The binder covered a mostly helical surface of a CZB domain-containing protein from Campylobacter, where aromatic and aliphatic side chains lay among polar and charged ones. All complexes described here were modeled, and the binding outcomes are predictions drawn from those models, not measurements.

Target sequence: MAFKVNGYNRVFARTGEALVDHTSCRMGKWYASKGKEIFGKLPEFATLEAPHKTVHDKINYAISMAKKCDDLECQNNKPQIIESLAAAEAASLQLFDIFKELSCNAKRNLETLLEKEDQSN

Starting binder, a 93-residue minibinder: SEELEESIALFFQVLKNFFNVMSPKMVKRFAKSYEELYKRYKKEGFTEKVYNSTLEFLKNIKEQAKRTGDEDLVKLVEMLISTLNQLWKMARQ

Structure prediction before any mutation:
């Protein structure tokens, strides 16, 4: 969430520094560490990668195009900026849905593991 | 929740910088409404009343953008409304 909102801020302010890539942000670090530890066995966890990368890539593209925007160049870049922001928004909604499914399936998976431990006794 | 508070504060900064993509007439029309909204956010935090006021502020910009035929501005406002709703869903958790 904070990455996307910071990206919108840089696009609208036309401040041109790219944000970090998806592996270096808080979510990317969580994904490689604590998130993998907690959710790594759930099939939905791997599906976080693509939409997460899309958010970063599309936001950074929009930032770069907005920075180069003078009056004429802004008119030329505006469709590409809006398309990239729309793609980032759609991908962020996918992320939200995947996190919701991870929460539901983590509960179900824990219940399955407790049943297997009972059978192993 | 620290990340959520950071995201909400950044969102209100986004709303301020959003005026950079609006016409001077649109800026004149909505600048006072933004200043009042921001003062309320600073005083009360991201309450249900502030969320509803922010949503109404964005809906009013969207309606004016529709009247002027600014389809790009309509799309940008819709993206901001989507983000606002995500922030509110997270804040209710």
């Amino acid at each position: 969430m904070a990455f996307k909102v910071n990206g919108y801020n840089r696009v609208f302010a036309r401040t041109g520094e790219a944000l970090v890539d998806h592996t270096s942000c808080r979510m990317g670090k969580w994904y490689a560490s604590k998130g993998k530890e907690i959710f790594g066995k759930l099939p939905e966890f791997a599906t976080l990668e693509a939409p997460h990368k899309t958010v970063h890539d599309k936001i950074n593209y929009a930032i770069s195009m907005a920075k180069k925007c003078d009056d004429l160049e802004c008119q030329n870049n505006k469709p590409q900026i809006i398309e990239s922001l729309a793609a980032a928004e759609a991908a962020s909604l996918q992320l939200f849905d995947i996190f919701k499914e991870l929460s539901c399936n983590a509960k179900r998976n824990l219940e399955t593991l407790l049943e297997k431990e009972d059978q192993s006794n | 929740s620290e990340e959520l508070e950071e995201s909400i504060a950044l969102f209100f900064q986004v709303l301020k910088n959003f005026f950079n993509v609006m016409s001077p007439k649109m800026v004149k029309r909505f600048a006072k409404s933004y200043e009042e909204l921001y003062k309320r956010y600073k005083k009360e935090g991201f309450t249900e009343k502030v969320y509803n006021s922010t949503l109404e502020f964005l809906k009013n910009i969207k309606e004016q953008a529709k009247r002027t035929g600014d389809e790009d501005l309509v799309k940008l406002v819709e993206m901001l409304i989507s983000t606002l709703n995500q922030l509110w869903k997270m804040a209710r958790q």

Binder helix 1 ran along the target's early residues, from M1 to A13, while binder helix 4 lay mainly against the target stretch from K78 to F96. Both helices touched target F12. Each design was made from the best one so far, called the reference, and every substitution was in the binder.

The interaction made by the V21→F variant, changed in helix 1, was predicted to gain strength over the starting binder. Valine had only grazed target F12, whereas phenylalanine lay against target V11, F12, R14 and I81. The larger ring probably covered greasy surface that valine could not reach. This design became the reference.

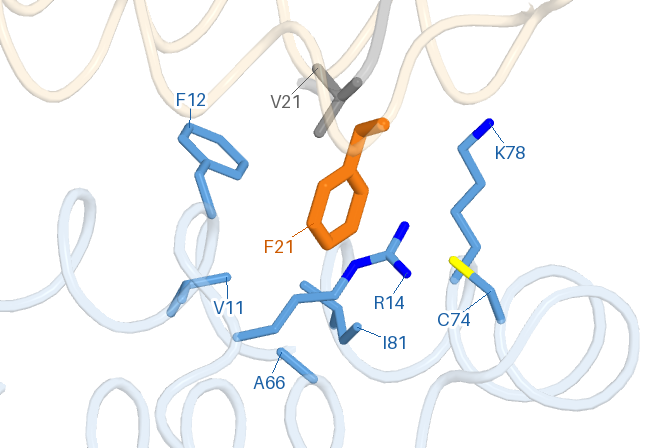
V21→F near target V11, F12, R14 and I81, with the old side chain gray, the new one orange and target residues blue. Dashes in these pictures mark polar contacts in a single prediction; a bond that most other predictions lack is treated as absent in the text.

Against the reference, the F18→I variant lost heavily on predicted affinity. Binder F18, also in helix 1, had rested against target F12, and with isoleucine the complex could not be modeled reliably. A branched side chain may have been a poor replacement for a flat ring beside another aromatic. F18 stayed.

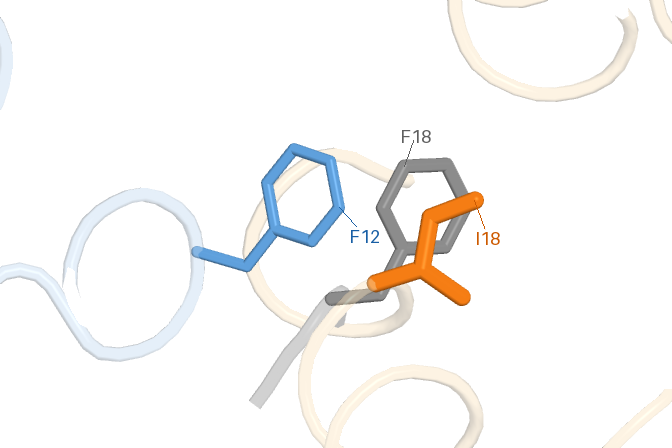
F18→I beside target F12.

Following V14→N, the complex showed severely impaired binding in the prediction. This helix 1 valine had nestled among target V5, Y8, N9 and F12, and the variant had no dependable bound arrangement. A polar amide in that largely nonpolar site would probably give up water without finding enough hydrogen-bond partners. Valine was retained.

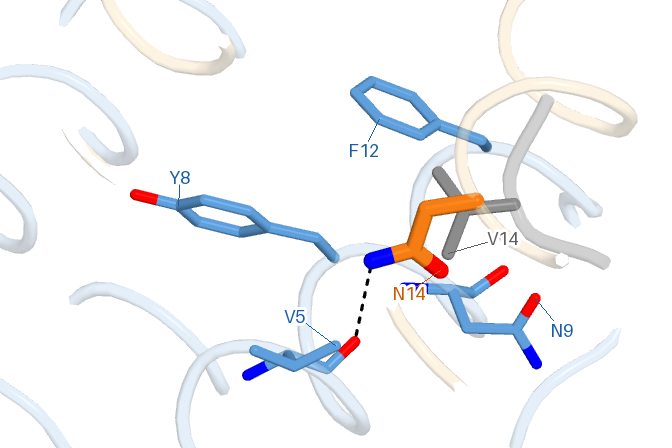
V14→N among target V5, Y8, N9 and F12.

The interaction made by the variant combining E3→M, V14→I and M79→S was predicted to lose much of the reference's strength. Binder E3 had touched target A2, binder V14 had filled the site just described, and binder M79 in helix 4 had covered target I82, L85 and A86. The variant's placement was too uncertain to read contacts from. Crowding at position 14 or lost hydrophobic cover at 79 was plausible, but no single substitution could be blamed, and none was kept.

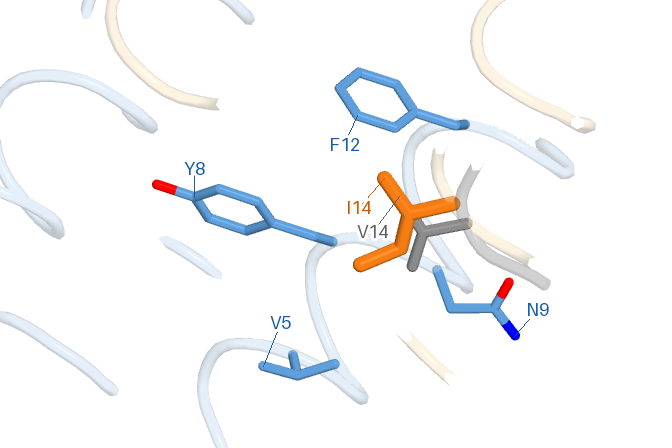
V14→I, one of the combined substitutions, among target V5, Y8, N9 and F12.

Against the reference, the N17→L variant lost on computed affinity. The helix 1 asparagine had hydrogen-bonded to target N9 while touching target F12 and A13. Leucine touched the same residues but could not make the bond, which suggested that the polar pairing was worth more than added hydrophobicity. N17 remained.

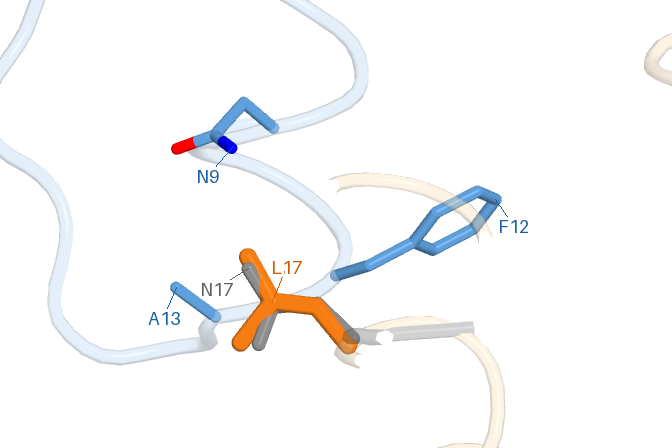
N17→L near target N9, F12 and A13.

Following M79→I, the complex showed improved predicted binding. Isoleucine kept methionine's contacts with target L85 and A86, let go of target I82, and reached target Y8 and E89. Its compact, less flexible side chain may have fitted this patch more closely. Neighboring contacts shifted too: binder V14 gained a backbone hydrogen bond to target N9, while binder Q86 lost its bond to target E89. This design became the reference.

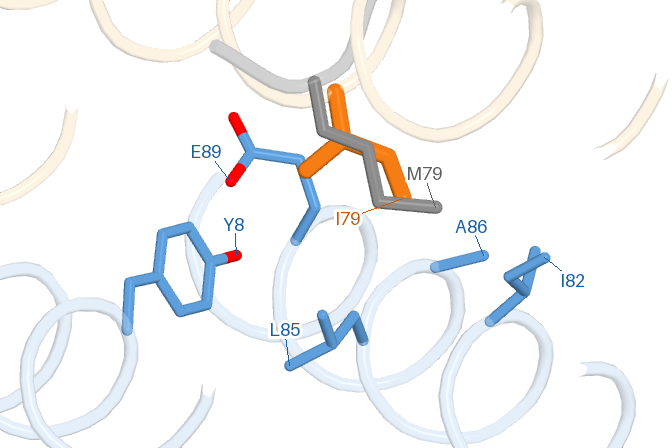
M79→I among target Y8, I82, L85, A86 and E89.

The interaction made by the K75→Y variant was expected to keep roughly the strength of the reference. The helix 4 lysine had leaned on target I82, which tyrosine only brushed. The ring apparently found little extra surface to bury, and K75 was left in place.

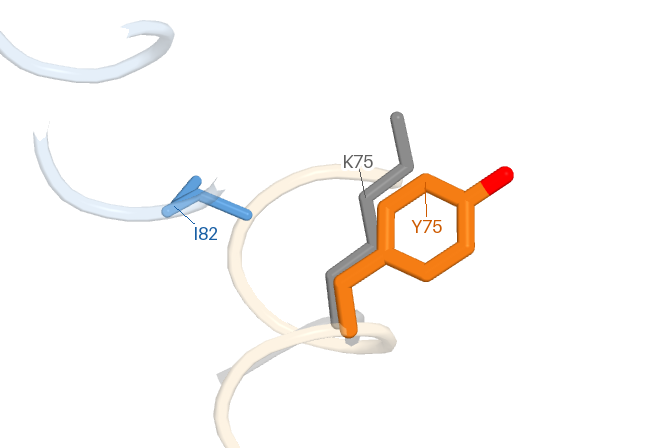
K75→Y beside target I82.

Against the reference, the variant with E3→Y, L10→T and K89→E about tied on predicted affinity. In helix 1, tyrosine replaced a salt bridge to target R26 with simple contact, and threonine maintained leucine's contacts with target V5 and N6. In helix 4, glutamate still touched target F96 and turned a like-charge encounter with target K100 into a salt bridge. The lost and gained charge pairs may have offset each other, or each may have mattered little. The set was not carried forward.

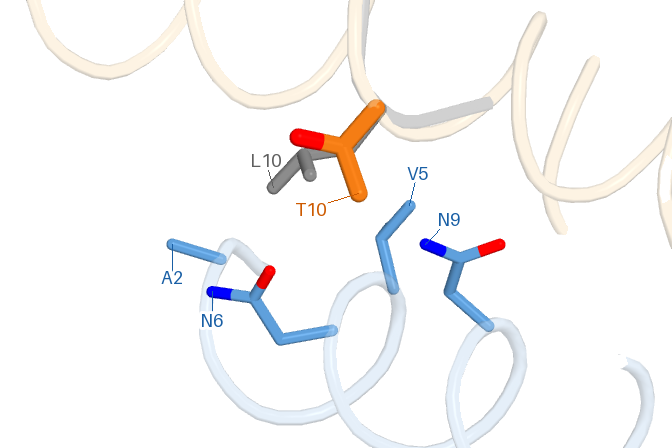
L10→T, one of the combined substitutions, near target V5 and N6.

Following F18→L, N20→Q and Q86→W together, the complex showed impaired binding in the model. Leucine made only glancing contact with target F12, and glutamine lost the hydrogen bond that binder N20 had made to that residue's backbone. Tryptophan, in helix 4, lay against target M1 and F96 but gave up glutamine's hydrogen bond to target K4. Any of these losses could have contributed, and the reference stood.

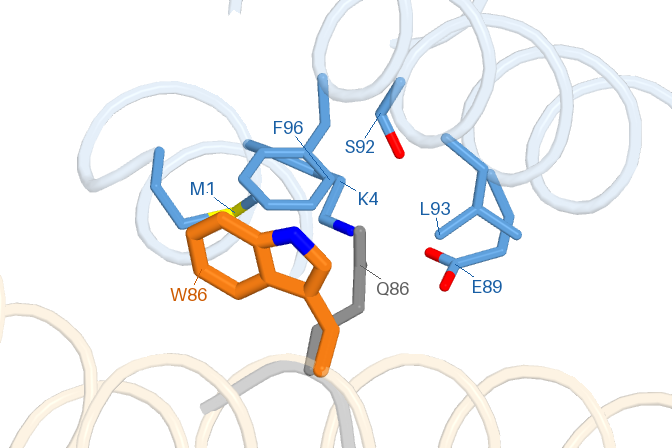
Q86→W, one of the combined substitutions, near target M1, K4, L93 and F96.

The interaction made by the variant carrying L10→T, F19→A and T83→S gained predicted strength over the reference. Threonine again touched target V5 and N6, and helix 1 position 19 had no lasting target contact before or after. In helix 4, serine preserved threonine's hydrogen bonds to target K4 and E89 with less bulk. Binder L80 regained contact with target F12, and binder Q86 bonded to target S92. The helices may have settled slightly differently, but credit could not be divided among the substitutions. All three entered the new reference.

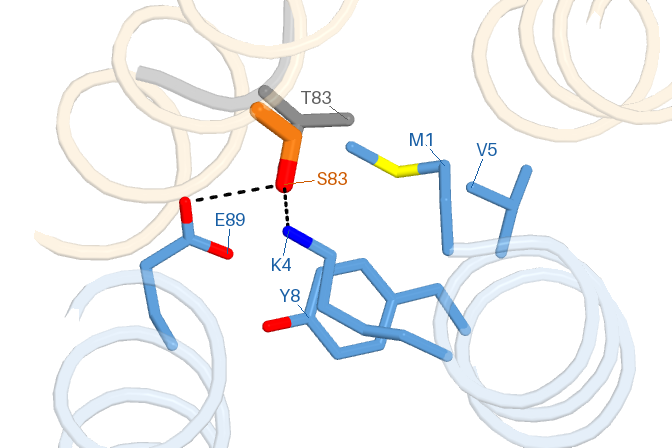
T83→S, one of the combined substitutions, near target K4 and E89.

Against the reference, the K32→G variant was roughly level on modeled affinity. This position lay in binder helix 2, and neither residue engaged the target. Glycine tends to destabilize helices, but no cost to binding was apparent. K32 was retained.

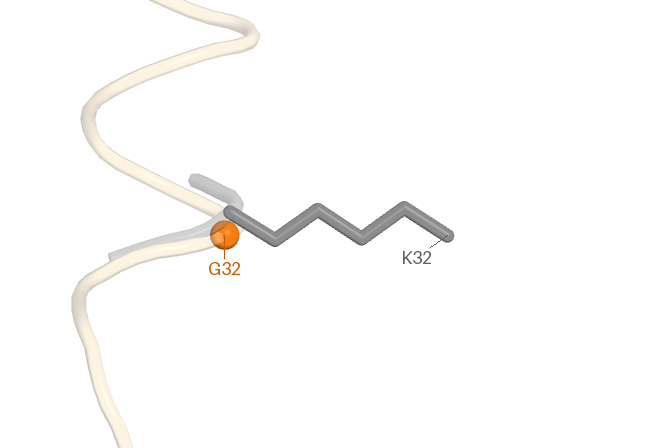
K32→G, with no target residue close enough to be drawn.

Following L73→I, the complex showed essentially unchanged predicted binding. Although position 73 belonged to binder helix 4, neither side chain made a persistent target contact, which probably explained the tolerance. The reference kept L73.

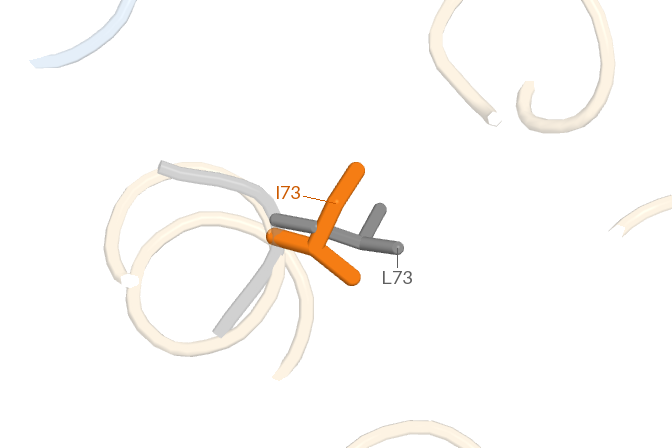
L73→I, with no target residue near enough to show.

The interaction made by the V14→R variant was computed to be far weaker than that of the reference. Arginine still touched target Y8, N9 and F12, but the backbone hydrogen bond to target N9 disappeared, as did the side-chain bonds from binder S83 to target K4 and E89. A long, charged residue in this snug site probably disturbed the seating of both helices. As with asparagine, the result favored a small nonpolar side chain, and V14 stayed.

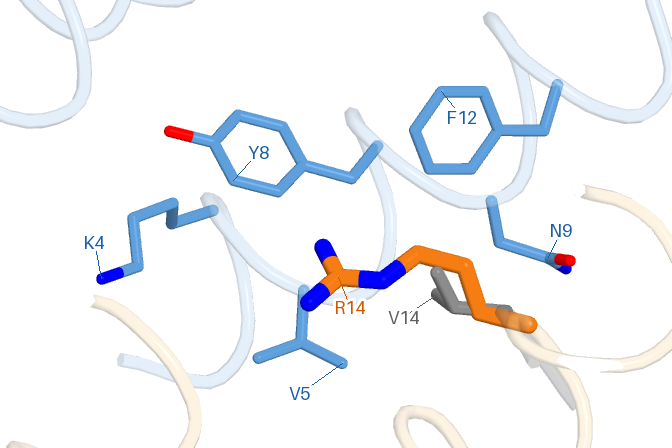
V14→R among target K4, Y8, N9 and F12.

Against the reference, the F21→I variant lost on predicted affinity. Phenylalanine had spanned target F12 and I81, while isoleucine reached only F12. Together with the original valine, this suggested that hydrophobicity alone was insufficient and that the ring's reach mattered. F21 was kept.

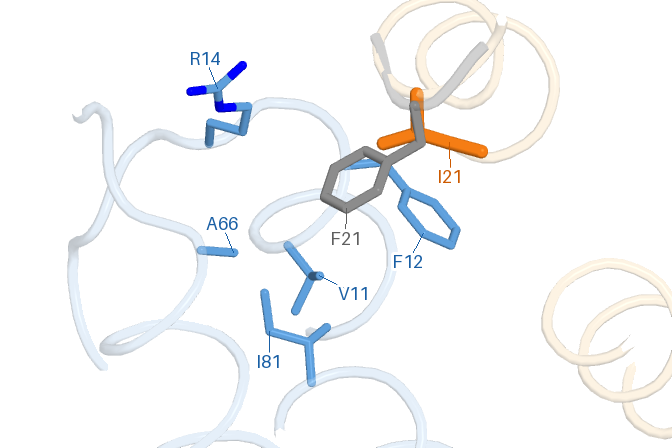
F21→I near target F12 and I81.

Following S7→V, F18→Y and Q86→W together, the modeled complex showed greatly impaired binding. In helix 1, valine touched target A2 and V5 but lacked serine's hydrogen bond to the backbone of A2, and tyrosine remained against target F12 while adding a hydroxyl. Tryptophan again covered target M1 and F96, at the expense of bonds to target K4 and S92. Lost polar anchors were a plausible cause, although Q86→W never appeared without a change at position 18, so their effects could not be separated. None was adopted.

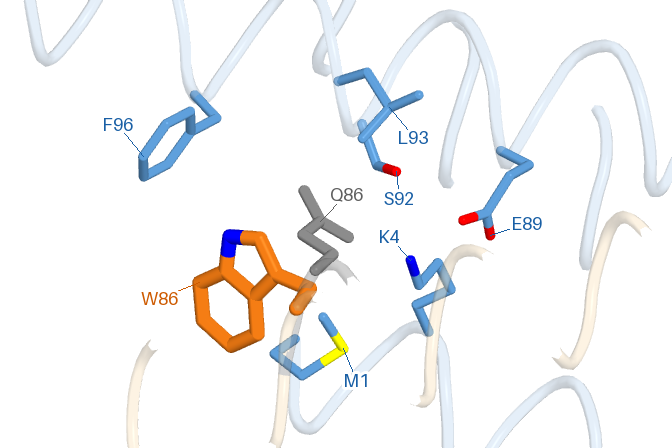
Q86→W, one of the combined substitutions, near target M1, K4, S92 and F96.

The interaction made by the F11→H variant was predicted to gain strength over the reference. At this helix 1 position, both rings merely skimmed target V5. Elsewhere, binder E6 formed a salt bridge with target R26, and binder S83 lost its side-chain bond to target E89. The local contacts did not explain the gain. This design became the reference.

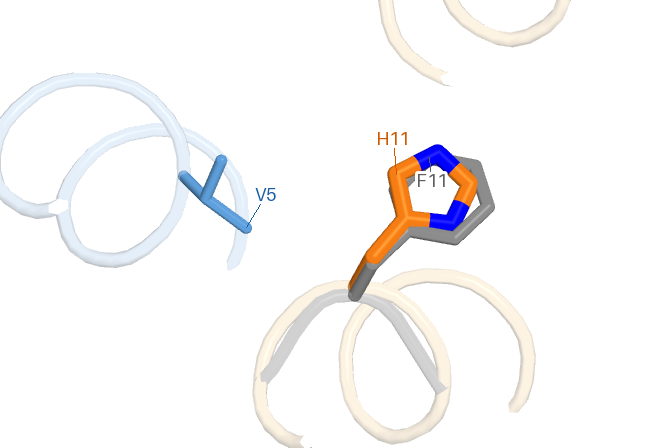
F11→H beside target V5.

Against the reference, the S83→A variant lost on expected affinity. Alanine preserved the backbone hydrogen bond with target E89 but had no hydroxyl to offer target K4, and the salt bridge from binder E6 to target R26 also lapsed. Since threonine and serine had both bonded to K4, the hydroxyl seemed to be the useful feature. S83 was retained.

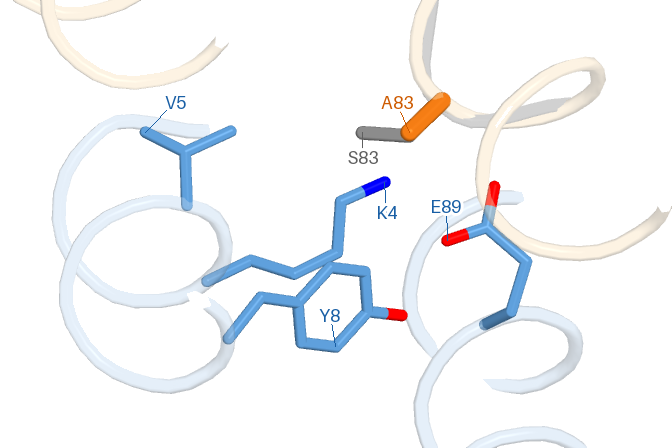
S83→A near target K4 and E89.

The best design overall carried L10→T, F11→H, F19→A, V21→F, M79→I and T83→S. It was predicted to bind far better than the starting binder, and its interface was modeled with confidence.

Final binder: SEELEESIATHFQVLKNFANFMSPKMVKRFAKSYEELYKRYKKEGFTEKVYNSTLEFLKNIKEQAKRTGDEDLVKLVEILISSLNQLWKMARQ

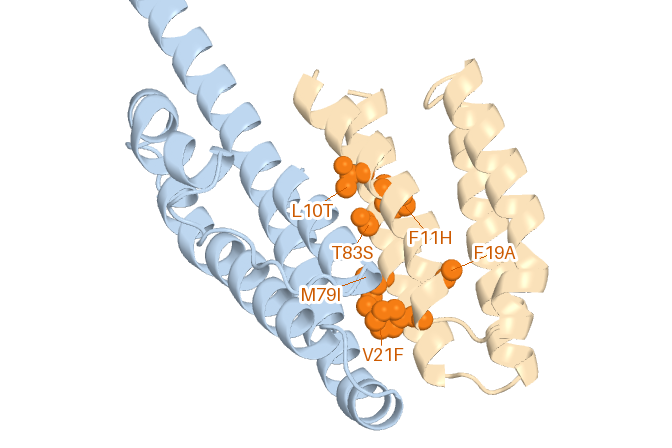
The whole final complex, with the target pale blue, the binder pale orange and side chains that differ from the start as orange spheres.

The predictions favored a closely fitted hydrophobic center around target F12. On the binder, this meant a small nonpolar valine at 14, phenylalanine at 18, and another phenylalanine at 21 reaching toward target I81. Binder L76 and L80 completed that center, though neither was varied, and isoleucine at 79 suited the adjoining patch of target Y8, L85 and A86. Around it, the models favored hydrogen-bonding side chains: asparagine at 17 for target N9 and a hydroxyl at 83 for target K4. Binder S7, N20 and Q86 also seemed worth preserving, although they were changed only in combinations. Histidine was preferred to phenylalanine at 11 for unclear reasons, and the substitutions at 32, 73 and 75 made little difference. The predictions argued against polar or charged residues at 14, branched aliphatics in place of the rings at 18 and 21, and trading the surrounding hydrogen bonds for nonpolar contact.